# Side-chain substitutions in a nanobody designed against SAMN02745247_02071

The target was the UPF0102 protein SAMN02745247_02071 from Butyrivibrio hungatei.

Target sequence: MSSKEIGKWYEIVAREYIKSNGGRILDANFRAKCGEIDIIAGDGEYLCFIEVKYRKDAKYGGPEAAVSLSKQKKICKTSLFYLLCHSLSEDIPIRYDVISISGEQDSVSIHWDKDSFDFI

Starting nanobody, numbered sequentially along the chain: QVQLVESGGGLVQAGGSLRLSCAASRSTYTPKTMGWYRQAPGKQRELVADISSGGRTDYADSVKGRFTIARDNAKNTAYLQMNSLKPEDTAVYYCNAVLLSGLFLNLWGQGTQVTVSS

A model of the two together, with the target as the first chain:
């Protein structure tokens, strides 16, 4: 598969995993000048901003291998813009999650790291 | 405040049809998503179908081609048409709606029993 096809594939895998685990997909690939958020979902009372990471090789590192500080800042800034677009208070329960997908298409490992990093 | 008003359901023979409806009453905002989950005895609650305010739909594989979800945004109401019902569709069906304007609300209905006899 091409890199573009792999990118589409693991995004679909992440969304299906979220739905299977009680999450509600609200938006995908939300873009602003300041950044992009892969998945925006409801999980209970939390509005969740979710980064999806894929690694072909599951042998090395944990599924929640860190999102860089730079990426975290972009996600957080972009999430504020999403709140503004929907006239939502910054005081609502917000969570920043990472979904890590590893392995091959026939045998994948998926980890949903809820509350993976804090705002800012 | 905002309440989900559910209707429909009941007992039906296999191969039959039912239509569920769910209205977000007293809402001044169009729900971001509306949909149904179901829970059979001894099983986890699972997604059946949902629909975004823009009309994008998702279905569980087990109901594709048999169930159709639609919504009327002017009435903040969703409808689930369930055709070719099977005994395996027997469950309590819960309406869900998410509202994002002014407030973040993830609302659940009380549940509607659907029973499909063989």
């Amino acid at each position: 598969m091409s890199s573009k096809e792999i990118g589409k594939w693991y995004e679909i895998v992440a969304r299906e995993y979220i739905k299977s685990n009680g999450g509600r997909i609200l938006d995908a690939n939300f873009r602003a000048k300041c950044g992009e958020i892969d998945i925006i979902a409801g999980d209970g009372e939390y509005l969740c901003f979710i980064e999806v990471k894929y690694r072909k090789d599951a042998k090395y590192g944990g599924p929640e291998a860190a999102v860089s500080l730079s990426k975290q800042k972009k996600i957080c800034k972009t999430s504020l813009f999403y709140l503004l677009c929907h006239s939502l208070s910054e005081d609502i329960p917000i969570r920043y999650d990472v979904i890590s997908i590893s392995g091959e298409q026939d045998s994948v490992s998926i980890h949903w790291d809820k509350d993976s990093f804090d705002f800012i | 405040q905002v309440q989900l008003v559910e209707s429909g359901g009941g007992l039906v023979q296999a191969g039959g049809s039912l239509r569920l409806s769910c209205a977000a009453s007293r809402s001044t905002y169009t729900p971001k998503t509306m949909g149904w989950y179901r829970q059979a005895p001894g099983k986890q609650r699972e997604l059946v179908a949902d629909i975004s305010s823009g009309g994008r739909t998702d279905y569980a594989d087990s109901v594709k081609g048999r169930f159709t979800i639609a919504r009327d945004n002017a009435k903040n109401t969703a409808y689930l048409q369930m055709n070719s019902l099977k005994p395996e569709d027997t469950a309590v069906y819960y309406c869900n709606a998410v509202l994002l304007s002014g407030l973040f609300l993830n609302l659940w209905g009380q549940g509607t029993q659907v029973t499909v006899s063989s």

All structures and outcomes here were predicted by computation, and none was checked by experiment.

## The CDR3 loop

The first step, Leu100→Ser + Ser101→Lys + Phe104→Met in the binder's CDR3, brought a predicted loss in complex formation relative to the starting design, the initial baseline. The mutations removed a leucine and an aromatic ring and added a positive charge. Neither design could be placed reliably on the target, so no contact explained the loss.

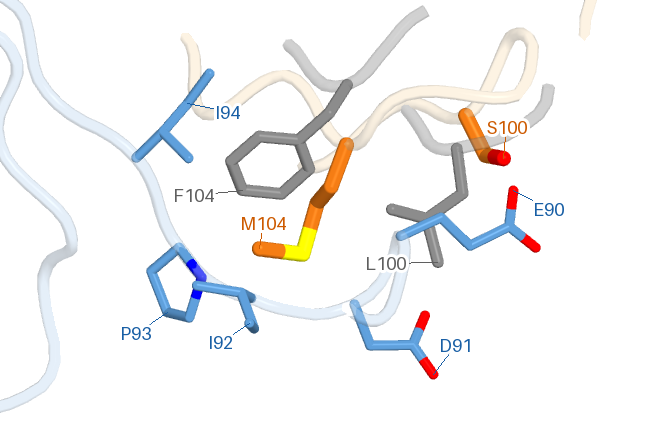
Phe104→Met and Leu100→Ser near target Glu90 to Ile94, with the old binder laid onto the new pose; old side chains are gray, new ones orange and target residues blue. Here and below, any dashes link polar atoms that lie close in one sampled model; some don't hold up in repeat predictions, and the text doesn't count them.

Predicted binding after Gly102→Thr was weaker. Glycine allows backbone angles that threonine disfavors, so the loop may have been strained, but both poses were too uncertain to tell.

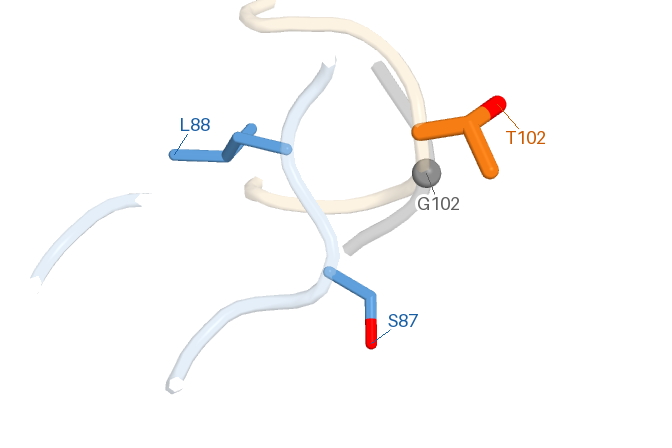
Gly102→Thr beside target Ser87 and Leu88.

Ser101→Pro left the binder's modelled hold looser than the baseline's. Proline restricts the backbone and removes an amide hydrogen, though again there were no dependable contacts to compare.

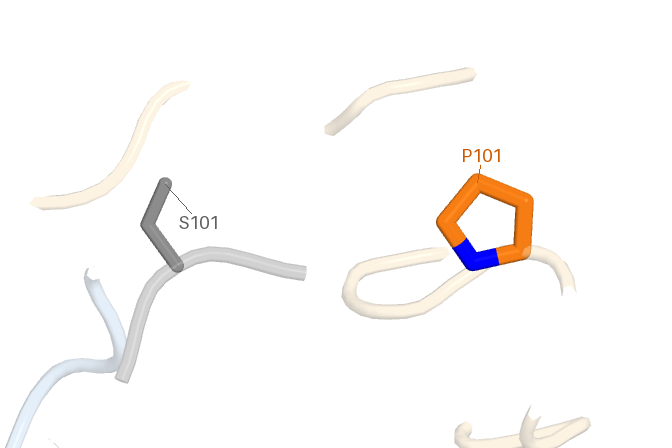
Ser101→Pro, with the old binder laid onto the new pose and no target residue close enough to draw.

The computed affinity of the Asn106→Asp variant came out ahead, and it became the baseline. A credible pose now emerged, with this CDR3 aspartate just brushing the target's Arg24. A negative charge near the arginine may have helped to orient the loop, although the direct contact was light.

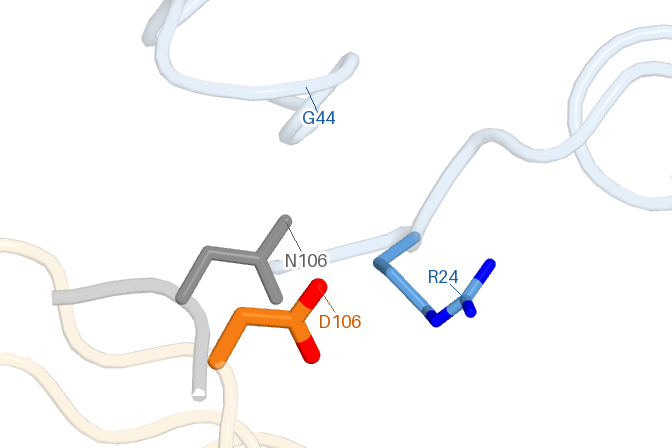
Asn106→Asp with target Arg24 and Gly44.

## The surface facing target Arg24 and Leu26

For Asn96→His, the predicted consequence was a large loss. At the base of CDR3, Asn96 had formed a hydrogen bond with the target's Arg24, whereas the variant found no settled position. The bulkier histidine ring probably could not reproduce the geometry of the small amide.

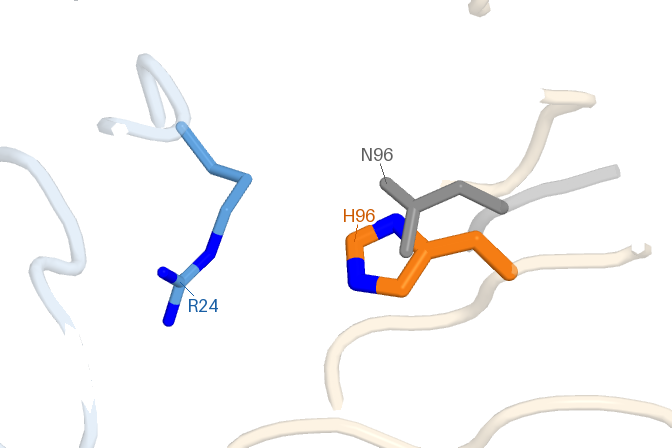
Asn96→His next to target Arg24.

Binding after Ser53→Arg + Val98→Thr + Asp106→Phe was predicted to be much weaker. In the binder, Val98 had rested against the target's Arg24 and Leu26, Asp106 had grazed Arg24, and Ser53 in CDR2 had made no lasting contact. The variant lacked a reliable pose, and this step could not apportion the loss among its mutations.

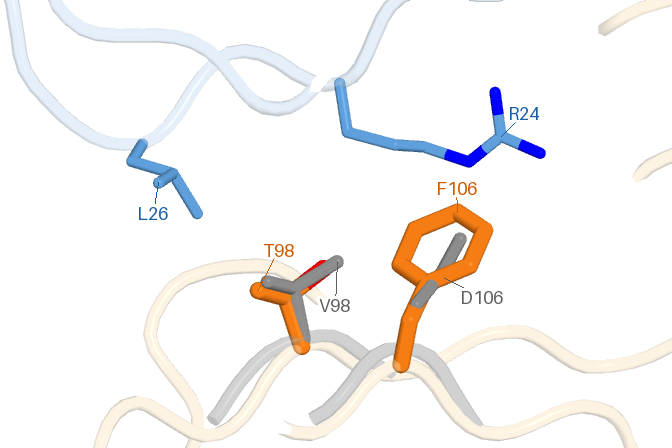
Val98→Thr and Asp106→Phe near target Arg24 and Leu26, with the variant laid onto the earlier design's pose.

Ser53→Arg alone left the modelled hold far looser, with no dependable pose. This mutation was therefore harmful even without the other two. Since the serine had no consistent partner on the target, the contacts offered no explanation.

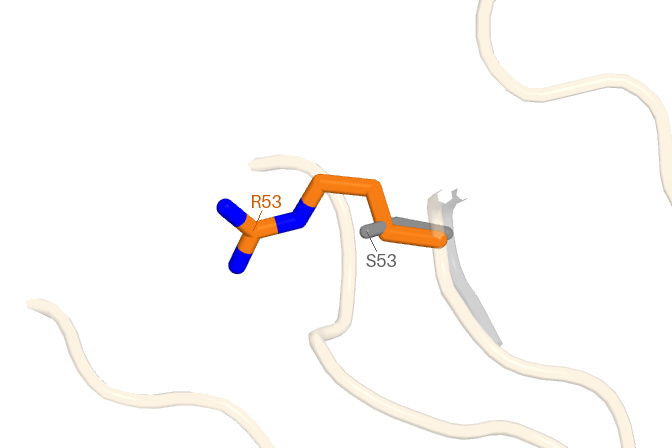
Ser53→Arg, with the variant laid onto the earlier design's pose and no target residue within drawing range.

The predicted affinity of Lys32→Arg + Val98→Asp + Gly102→Leu fell far behind the baseline's. Lys32 in CDR1 had lain against the target's Leu26 and formed a salt bridge with its Asp27, while the binder's Gly102 had skimmed target residues His86 to Ser89. The variant's placement was uncertain. Putting a charge where Val98 had met the target's Leu26 was a plausible cause, but it was not isolated.

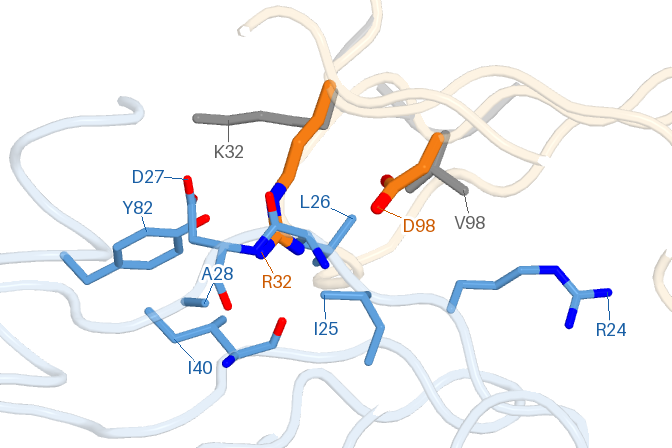
Lys32→Arg and Val98→Asp near target Arg24 to Ala28, Ile40 and Tyr82, with the variant laid onto the earlier design's pose.

## The tip and flanks of CDR3

Leu103→Thr produced a large predicted gain in complex formation and was carried forward as the baseline. The leucine had only grazed the target's Leu88, and the threonine lightly touched both Leu88 and Ile92.

More changed elsewhere. The binder's Lys32 came to lie against target Asp27, its Asp58 formed a salt bridge with target Arg15, and its Leu100 reached target Leu26. Meanwhile, the binder's Tyr37 and Asn96 lost their hydrogen bonds to target Arg24, and Tyr37 no longer rested against it. The smaller, more polar residue may thus have acted indirectly, letting the binder seat differently.

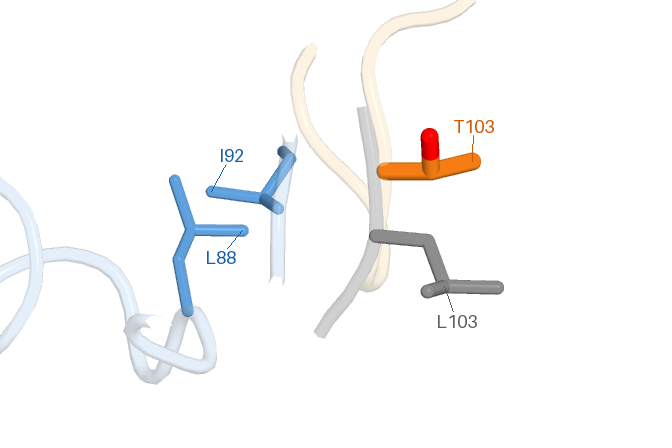
Leu103→Thr beside target Leu88 and Ile92.

Modelled binding after Leu100→Pro was much weaker. Leu100 had nestled among the target's Leu26, Tyr82, His86 and Leu88, a largely hydrophobic patch well suited to leucine. The variant had no reliable pose, probably because proline both shortened the side chain and constrained the loop.

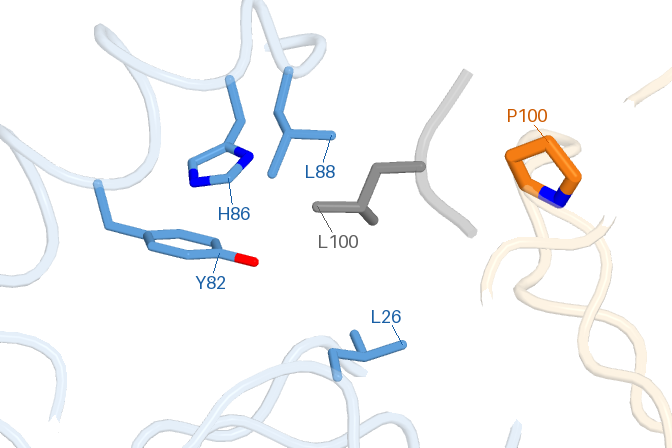
Leu100→Pro among target Leu26, Tyr82, His86 and Leu88.

Asp106→Phe left the predicted hold far looser than the baseline's. By now Asp106 lay against the target's Arg24 and formed a salt bridge with it. Phenylalanine could not keep that charge pairing, and in this background it apparently gained nothing to compensate, as no convincing pose remained.

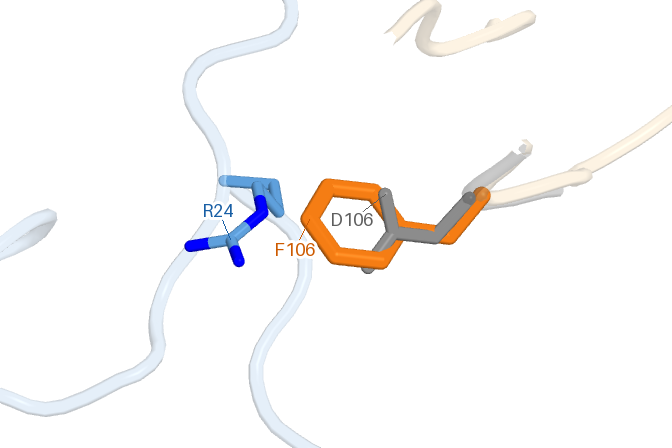
Asp106→Phe near target Arg24, with the variant laid onto the earlier design's pose.

The computed affinity of the Val98→Thr variant came out behind. Valine had touched both Arg24 and Leu26 of the target, whereas threonine kept only Arg24. The two side chains are nearly the same shape, but threonine has a hydroxyl in place of a methyl group. This suggested that the target's Leu26 needed a nonpolar partner.

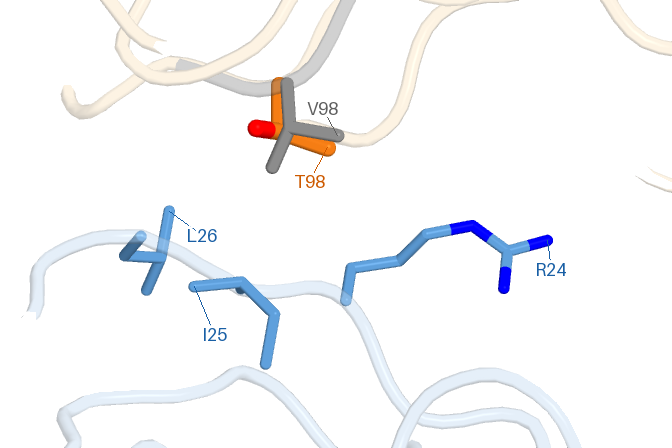
Val98→Thr against target Arg24, Ile25 and Leu26.

With Ala97→Val + Val98→Thr + Asp106→Phe, complex formation suffered a large predicted loss, and the pose became uncertain. The binder's Ala97 had made no persistent target contact. The other two mutations had each been unfavorable alone, so the effect of Val97 could not be judged.

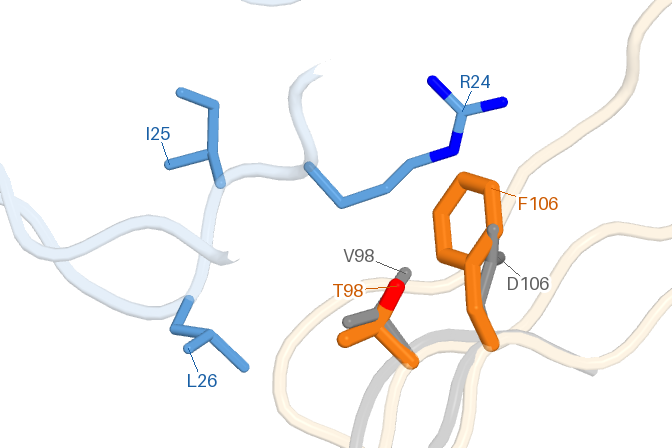
Asp106→Phe and Val98→Thr near target Arg24 to Leu26, with the variant laid onto the earlier design's pose.

Binding after Phe104→Asn was expected to be much weaker. The CDR3 ring had covered the target's Arg24, Leu26 and Gly42, and the variant could not be positioned with confidence. A small polar amide presumably could not replace that broad nonpolar surface.

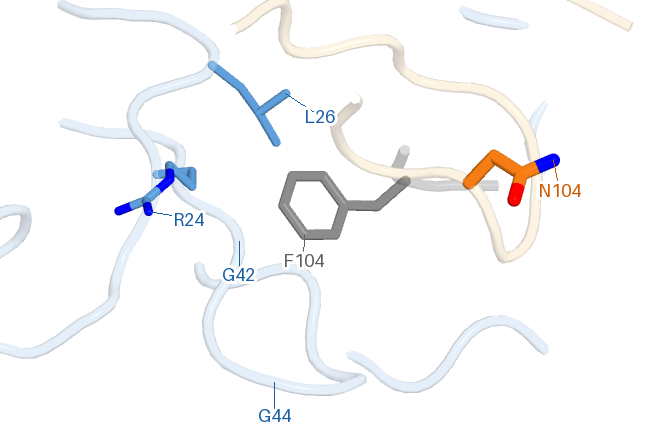
Phe104→Asn near target Arg24, Leu26, Gly42 and Gly44, with the variant laid onto the earlier design's pose.

## The charged contacts of CDR2 and the adjoining loops

Asp50→Ser + Arg56→Gln + Gly102→Tyr left the modelled hold far looser, without a dependable pose. In CDR2, Asp50 had formed a salt bridge with the target's Lys19, and Arg56 had lain against the target's Arg15 despite their like charges. The binder's Gly102 had just reached target Leu88. Losing the CDR2 contacts or crowding the CDR3 turn could each have contributed.

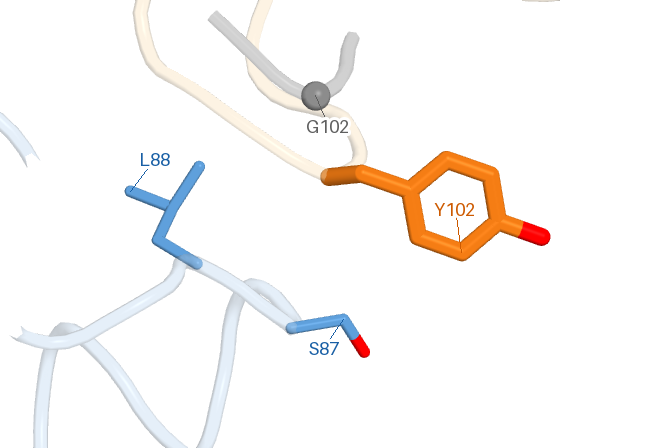
Gly102→Tyr beside target Ser87 and Leu88.

The predicted affinity of the Val98→Arg variant came out far behind, and its placement was unreliable. The mutation put a long, positive side chain where valine had fitted against the target's Arg24 and Leu26. Crowding and repulsion were both plausible, and, like the threonine result, this pointed to a compact nonpolar residue here.

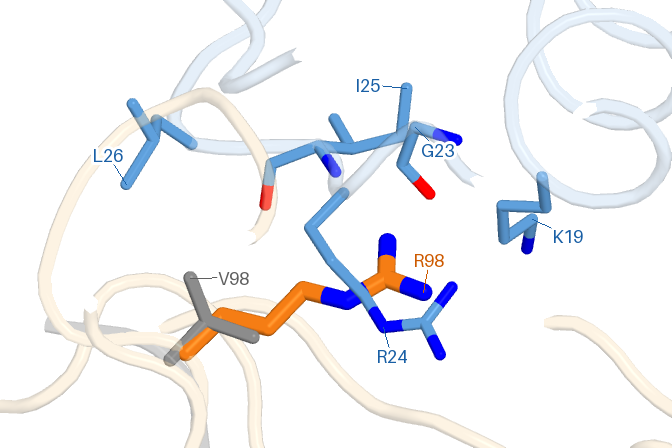
Val98→Arg near target Lys19 and Gly23 to Leu26, with the variant laid onto the earlier design's pose.

For Arg56→Leu, the predicted consequence was a large loss. Removing a positive charge beside the target's Arg15 might have seemed helpful, yet the variant had no well-defined pose. Arginines can stack against one another, and that contact may have outweighed the repulsion.

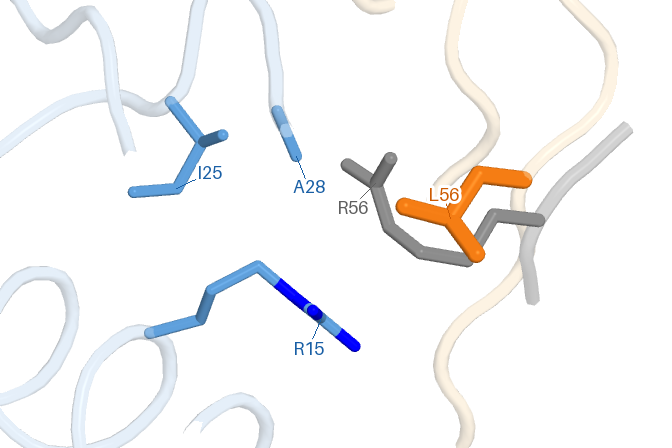
Arg56→Leu with target Arg15, Ile25 and Ala28.

## The target's Gly42 to Leu47 segment and the binder's CDR1

Predicted binding after Thr30→Ile + Phe104→Tyr + Asp106→Phe was stronger, and this variant became the baseline. Position 30 in CDR1 had no stable target contact before or after, but the pose shifted. Where Phe104 had covered the target's Arg24, Leu26 and Gly42, Tyr104 lay along its Gly42, Glu45, Tyr46 and Leu47 and hydrogen-bonded to the backbone of its Gly44 and Tyr46. Phe106 gave up the aspartate's salt bridge but spread across target Arg24, Gly42, Asp43 and Gly44.

The binder's framework residue Tyr37 gained a hydrogen bond to the backbone of target Lys19, along with contacts to target Gly22 and Arg24. In exchange, the binder's Lys32 lost its packing against target Asp27 and its hydrogen bond to target His86, and its Thr33 lost a hydrogen bond to the backbone of target Ile25.

Asp106→Phe had been strongly unfavorable alone, so its effect depended on context. The tyrosine hydroxyl may have anchored a pose with room for both rings, but no variant separated its contribution from that of Ile30.

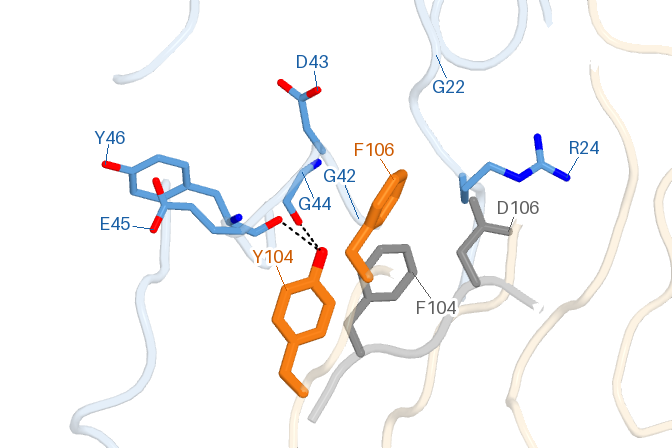
Phe104→Tyr and Asp106→Phe with target Gly22, Arg24 and Gly42 to Tyr46.

Thr33→Tyr left the predicted hold far looser than the baseline's. This CDR1 threonine had sat against the target's Arg24, and no trustworthy pose survived its replacement. A large ring probably did not fit beside an arginine already surrounded by binder side chains.

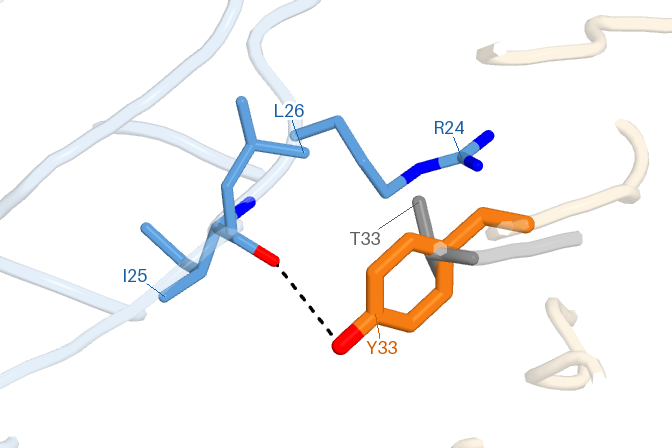
Thr33→Tyr near target Arg24, Ile25 and Leu26.

## What the target asks of a binder

The best design differed from the start by Thr30→Ile + Leu103→Thr + Phe104→Tyr + Asn106→Phe. Its predicted binding was far better, although the modelled interface was only moderately certain.

Final sequence: QVQLVESGGGLVQAGGSLRLSCAASRSTYIPKTMGWYRQAPGKQRELVADISSGGRTDYADSVKGRFTIARDNAKNTAYLQMNSLKPEDTAVYYCNAVLLSGTYLFLWGQGTQVTVSS

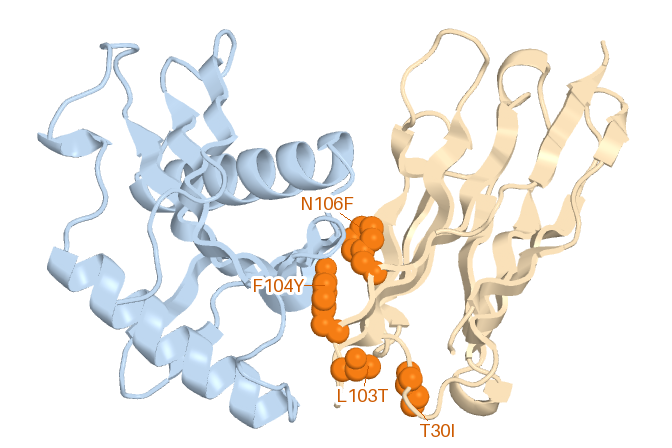
The whole final complex, with the target pale blue, the binder pale orange and the side chains that differ from the start as orange spheres.

The predictions favored enclosing the target's Arg24. In the final model, the binder's Asp50 supplied a salt bridge to it and Asn96 a hydrogen bond, while Thr33, Tyr37, Val98 and Phe106 lay against it. The target's Leu26 was best met by nonpolar side chains, namely a compact Val98 and a Leu100 that also reached the patch around target Tyr82, His86 and Leu88. The binder's Gly102 added a backbone hydrogen bond to that histidine, and threonine was preferred to leucine at position 103.

Along the target's Gly42 to Leu47 segment, the models favored the aromatic pair Tyr104 and Phe106, with the tyrosine bonding to the target backbone. In the earlier pose, aspartate had suited position 106 better. Complementary charges completed the interface, with the binder's Lys32 paired to target Asp27 and its Asp58 to target Lys19.

The predictions disfavored bulkier residues at binder positions 33, 53, 96 and 102, polar or charged ones at 98, proline at 100 or 101, loss of the ring at 104, and leucine in place of Arg56. Most of these were tried in only one background, and position 106 showed that a preference could change with the neighboring residues and the pose.